Designing a minibinder against antibiotic biosynthesis monooxygenase from Streptosporangiaceae

Target sequence: MTVRVLLRYRGSEDEIGAAFHTISRKLQGTPGLLGSELWRDIGDSRAFVVSSEWTSREAFDTWERGPDHKATTQPLRPYHDSAGGRAFELVEVVAAYR

Starting binder sequence: SMEVLKEKAGKYIKENASKFTDDQLKDIGKDIDYYFTEFDDPEEALKFLITAFRALVPSYDFNSLEEILSPLAKVVKAAQ

Structure prediction before any mutation:
Amino acid sequence: MTVRVLLRYRGSEDEIGAAFHTISRKLQGTPGLLGSELWRDIGDSRAFVVSSEWTSREAFDTWERGPDHKATTQPLRPYHDSAGGRAFELVEVVAAYR
Amino acid sequence: SMEVLKEKAGKYIKENASKFTDDQLKDIGKDIDYYFTEFDDPEEALKFLITAFRALVPSYDFNSLEEILSPLAKVVKAAQ
Repeated sequence: MTVRVLLRYRGSEDEIGAAFHTISRKLQGTPGLLGSELWRDIGDSRAFVVSSEWTSREAFDTWERGPDHKATTQPLRPYHDSAGGRAFELVEVVAAYR
Repeated sequence: SMEVLKEKAGKYIKENASKFTDDQLKDIGKDIDYYFTEFDDPEEALKFLITAFRALVPSYDFNSLEEILSPLAKVVKAAQ
């Protein structure tokens, strides 16, 4: 089953957007990565979510345990938002409709 | 190293475990592991960790933990 990884960030849209694009270019071709999106909270223009979709939990775990994940995702780390108490969310897609 | 911070934070939480629920302790443990594994700057990791803890357990005063770990984070950063 596919999984989604959600990470929360807070800051300037321009800086977060630039960091997201830098990371996304480096992630092209990653085994099991289906795509990623940057979401801006409609009610709070400084609150963002990066949502990535993976073919499986195992594909995400393999990449996360690999040598490159920390350096690749570093551009967004200064904007990390821990105010919700969770470092990130990992969810399995159990149902979907078009 | 970041392992010293992880160990010291873990010890503090274990010594104060009666003040947290089992679910809170589980989430606290995951955050300690995450922030002291994924971040290279120990002061940055500590800042995000304490912010996360204040959200997880708003009734607990984490100032004492922050005071214990802040000097250590500075020493660890200087050693990098």

All structures and binding effects here are predictions from computer-built interfaces, not measurements.

1. What do D27N in the binder's helix 2 and A52G in helix 3 do to the starting design? Predicted binding is stronger. N27 hydrogen-bonds to target R86, where D27 had no steady contact, while G52 only grazes target G85, which A52 rested against. Binder K30 and D31 gain contacts with target F88 and A87. Neither mutation can be credited alone, and both enter the template, the best design so far.

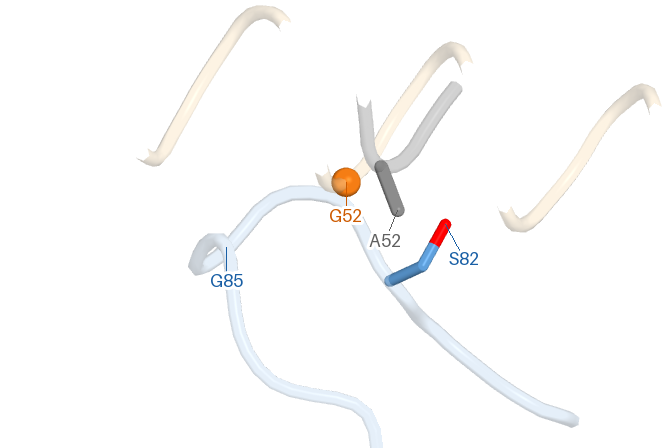
A52G beside target S82 and G85, with the old side chain gray, the new one orange and target residues blue. Here and below, any dashes link polar atoms that lie close in one sampled model; the discussion ignores those that don't recur across predictions.

2. How does the template respond to F39L with F48L? The variant ranks far lower, and no reliable complex is predicted. In the template, loop residue F39 lies against target R77 and H80, and F48 in helix 3 against target H80 and S82. Losing either ring, or both, could be responsible.

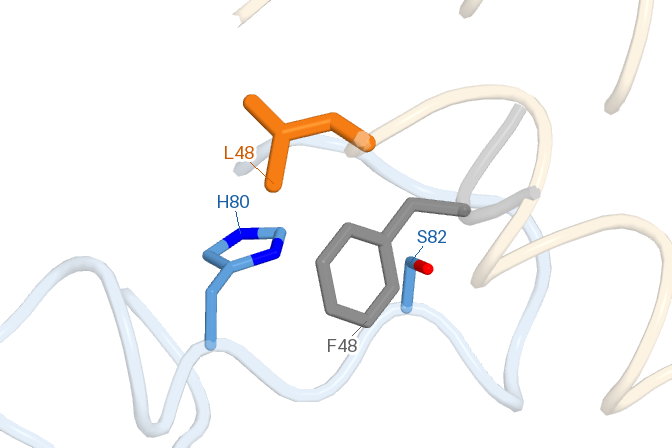
F48L with target H80 and S82.

3. What happens with D31Y, Y35T, E38A and F48L together? They underperform badly in silico, leaving the binder's placement uncertain. Three polar anchors on helix 2 are replaced at once: D31 hydrogen-bonded to the backbone of target A87, Y35 to target H80, and E38 to target H69, besides forming a salt bridge with target R77.

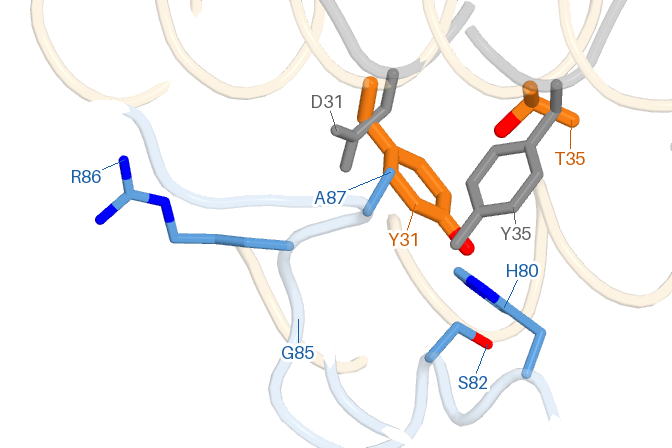
D31Y and Y35T overlaid on the template's pose, with target H80, S82 and G85 to A87.

4. How do Y34F, D40N, F48I and A55V fare? They are expected to hurt greatly, and yield no dependable structure. Y34, which lay against target A87 and F88, loses its hydroxyl, and D40 loses the charge that paired with target K70. With two changes in helix 3 as well, the cause is unresolved.

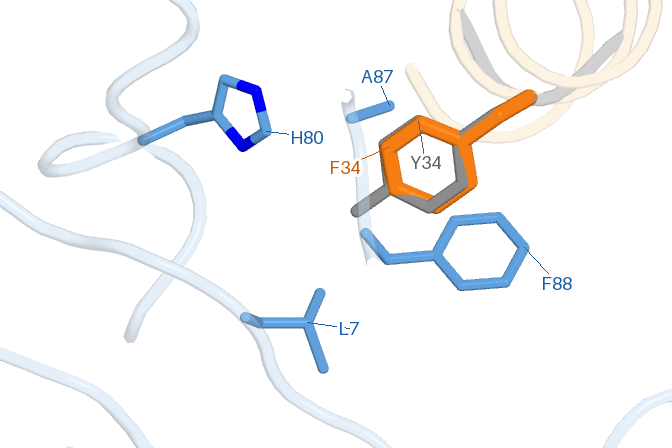
Y34F overlaid on the template's pose, with target L7, H80, A87 and F88.

5. What comes of E38T, D40N, A55G and L56F? Predicted binding is much weaker, with no trustworthy binding mode. Removing both acids rules out the salt bridges to target R77 and K70, a plausible cost. Glycine at 55 could also loosen helix 3, and F56 adds bulk where leucine met target G85.

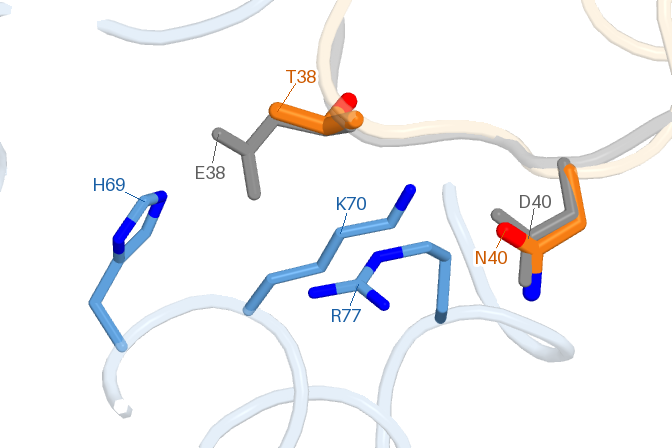
E38T and D40N overlaid on the template's pose, with target H69, K70 and R77.

6. What does D31I do alone? It ranks far lower, and the complex is no longer confidently modelled. D31 sat against target R86 and A87 and hydrogen-bonded to the A87 backbone. Isoleucine's side chain cannot make that bond, suggesting that this stretch of target loop needs a polar partner.

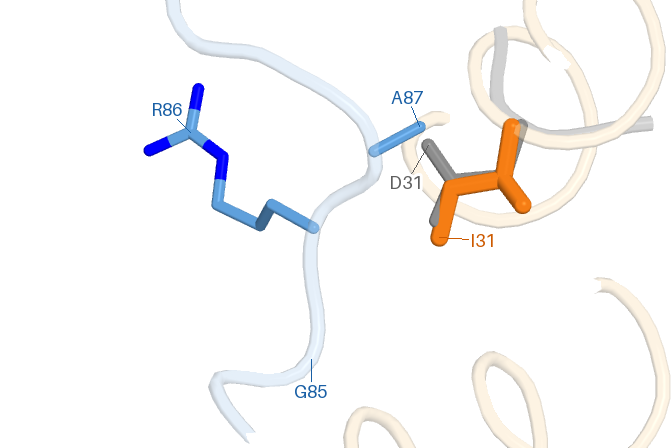
D31I overlaid on the template's pose, with target G85, R86 and A87.

7. And F48L by itself? It outperforms the template by a wide margin in silico and is carried forward. L48 keeps the contacts with target H80 and S82, including a backbone hydrogen bond to S82. The smaller side chain may let helix 2 settle closer, since binder Y34 now reaches target H80 and binder K30 bonds to the backbone of target F88. In hindsight, F39L is the likely liability in variant 2.

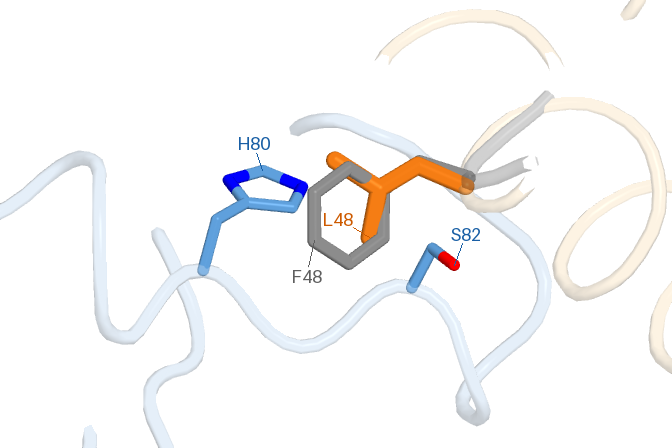
F48L next to target H80 and S82.

8. Where do K30R, F39A, L48I and G52L leave the design? It ranks far lower, without a credible docked structure. Alanine strips away the ring that met target R77 and H80, and leucine may crowd the space glycine left near target S82 and G85. The mutations at 30 and 48 could also contribute.

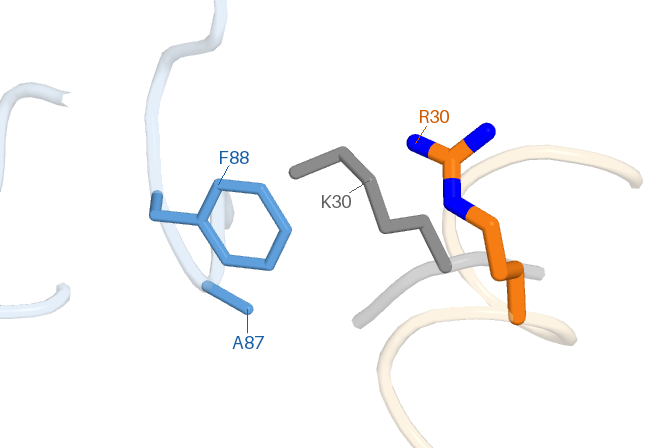
K30R with target A87 and F88.

9. What is the effect of L56Q in helix 3? Predicted binding is about the same, so the template stays. Q56 keeps leucine's contact with target G85, adds a hydrogen bond to its backbone and reaches target R86. Binder K30 meanwhile loses its hold on target F88, which may cancel the gain.

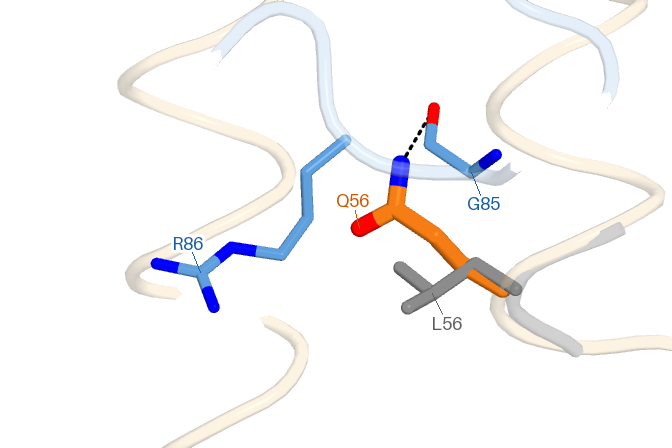
Q56 replacing L56 beside target G85 and R86.

10. How does N27D pair with I50L? The combination is expected to hurt substantially. D27 forms a salt bridge with target R86, which N27 simply leaned against, but binder K30 loses its contacts with target F88. Position 50 has no steady target contact before or after. The contacts do not fully explain so large a drop.

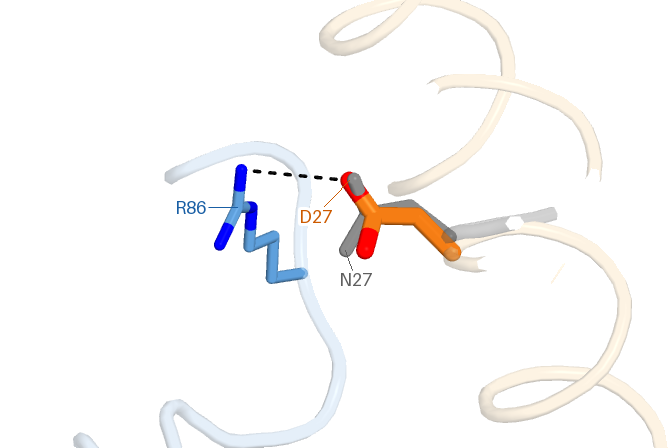
N27D with target R86.

11. What about K30R and D31N, both in helix 2? This variant underperforms in silico. N31 hydrogen-bonds to the backbone of both target G85 and A87, whereas D31 bonded only to A87. However, R30 touches target F88 without lysine's backbone bond, and binder Y34 slips off target H80, losses that may outweigh the gain.

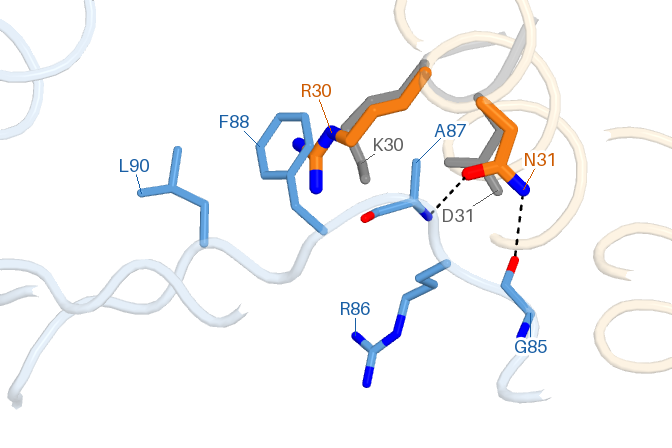
D31N and K30R with target G85 to F88 and L90.

12. What if K30R and D31N come with L48H and S59D? Predicted binding is stronger, and all four join the template. H48 lies against target H80 and S82, as leucine did, and hydrogen-bonds to S82. N31 makes both backbone bonds, binder Y34 reaches target L7, and binder T51 meets target S82, though R30 sits near the like charge of target R57. Comparison with variant 11 points to L48H, S59D or both. Histidine is the likelier contributor, since D59, in a loop, has no steady target contact.

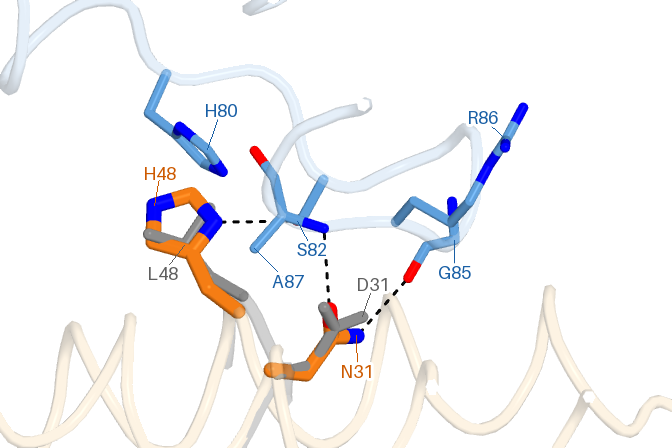
D31N and L48H with target H80, S82 and G85 to A87.

13. What follows from Y35V alone? Its rank falls sharply, and no convincing complex emerges. Y35 hydrogen-bonded to target H80 and lay against both H80 and A87. Valine has neither the reach nor the hydroxyl, so this site probably depends on one or both.

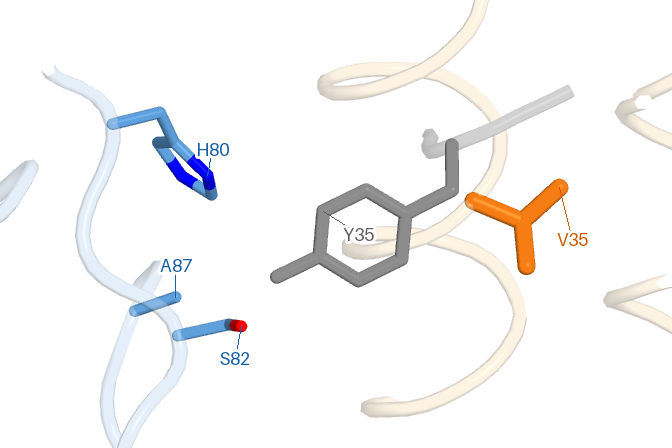
Y35V with target H80, S82 and A87.

14. How do R30E, N31V, Y34M and F39E compare with the template? Predicted binding is far weaker, and the binder's position is uncertain. Valine cannot reproduce N31's bonds to the target backbone, echoing D31I. Also gone are two aromatic rings, including that of Y34, which spanned target L7, H80, A87 and F88. No single loss can be blamed.

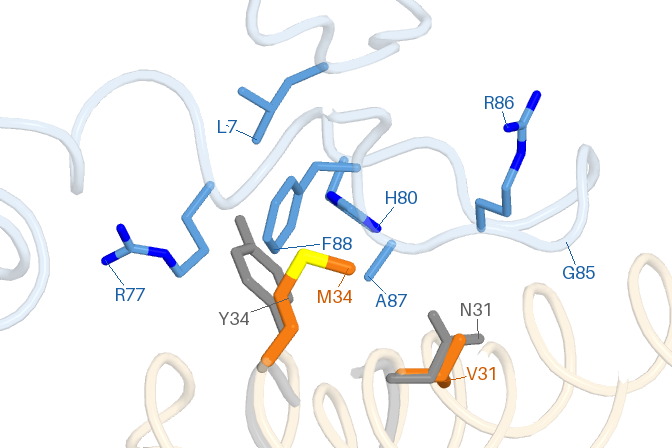
Y34M and N31V overlaid on the template's pose, with target L7, R77, H80 and G85 to F88.

15. What does E38D change? The rank is essentially level, and the template keeps E38. Aspartate preserves the hydrogen bond to target H69 and both the salt bridge and backbone bond with target R77. Either length of acid seems to serve here.

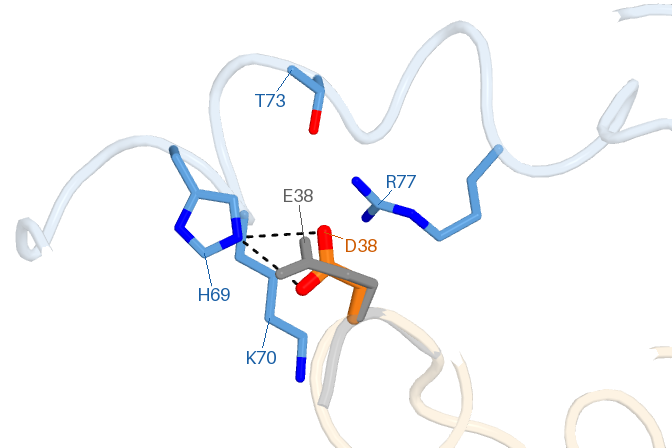
E38D with target H69, K70, T73 and R77.

16. What results from Y35Q with L56M? The pair underperforms heavily in silico, with no reliable pose. Glutamine can hydrogen-bond but lacks the ring that lay against target H80 and A87. Given Y35V, that loss is the likelier cause, although methionine's effect near target G85 is not separated out.

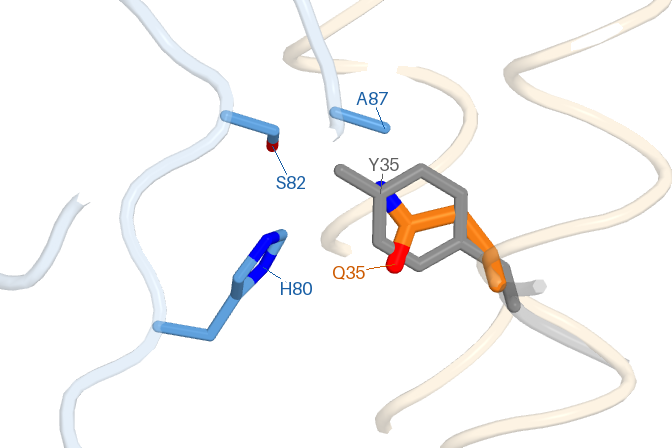
Y35Q with target H80, S82 and A87.

17. How does G52P play out in helix 3? It is expected to hurt a great deal. Proline rests on target G85, which glycine only brushed, but binder T51 loses its contact with target S82, and binder N31 no longer packs against target A87. Proline lacks the amide hydrogen a helix needs, so distortion may shift the interface.

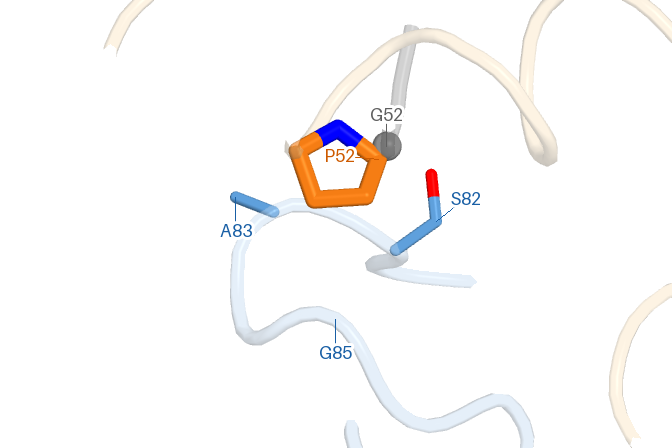
G52P with target S82, A83 and G85, the old binder overlaid on the new pose.

18. What do E38F and L56N bring? Predicted binding is much weaker. F38 lies against target H69 and K70 and keeps the backbone bond to target R77, but forfeits the salt bridge and the hydrogen bond to H69. N56 trades packing on target G85 for a bond to its backbone. Since position 56 tolerated glutamine, the missing acid is the stronger suspect.

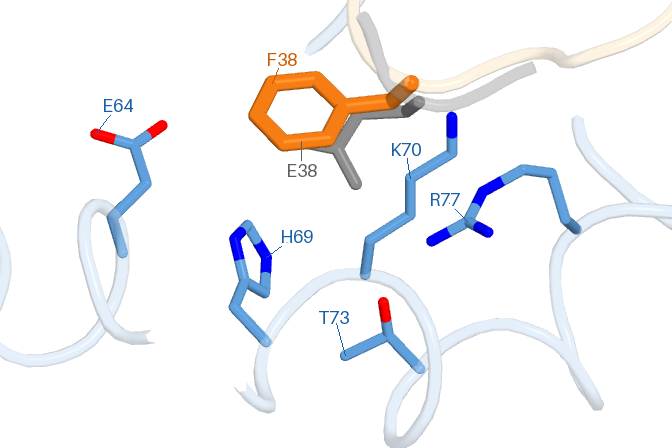
E38F with target E64, H69, K70, T73 and R77.

19. How do N31S, Y35F, E38A and F39I perform? They rank far lower and give no dependable complex. Serine may be too short to bridge target G85 and A87, F35 lacks the hydroxyl for target H80, A38 cannot pair with target R77, and I39 has no ring. Their separate costs are unknown.

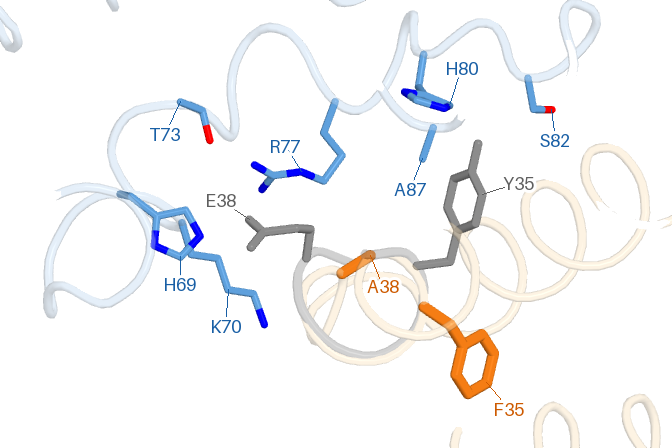
E38A and Y35F overlaid on the template's pose, with target residues including H69, R77 and H80.

The best design is variant 12, which ranks far above the start and has a confidently predicted interface. It carries D27N, K30R, D31N, F48H, A52G and S59D.

Final binder sequence: SMEVLKEKAGKYIKENASKFTDDQLKNIGRNIDYYFTEFDDPEEALKHLITGFRALVPDYDFNSLEEILSPLAKVVKAAQ

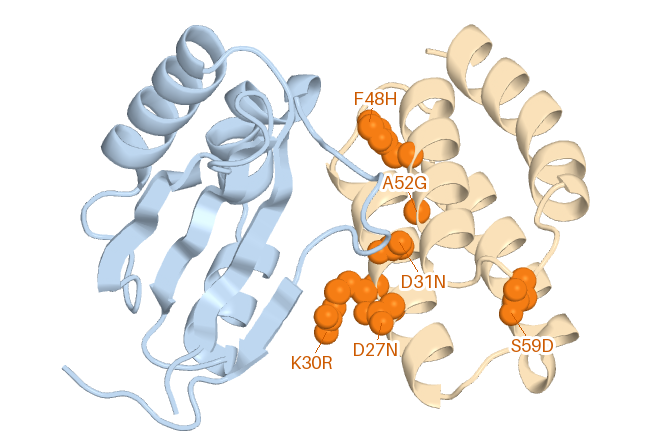
The final complex, with the target pale blue, the binder pale orange and side chains that differ from the start as orange spheres.

The predictions favor a binder that surrounds target H80 and follows the loop through F88. On the binder, they favor tyrosine at 35 for target H80, aspartate or asparagine at 31 for the loop's backbone, and an acid at 38 for target H69 and R77. At 48, leucine does much better than phenylalanine, and histidine features in the best design. Position 56 accepts leucine or glutamine. Binder Y34, F39 and D40 look worth keeping, though none was mutated alone. The models disfavor a hydrophobic residue at 31, a small one at 35, loss of the acid at 38 and proline at 52, and an added salt bridge or hydrogen bond does not guarantee stronger predicted binding.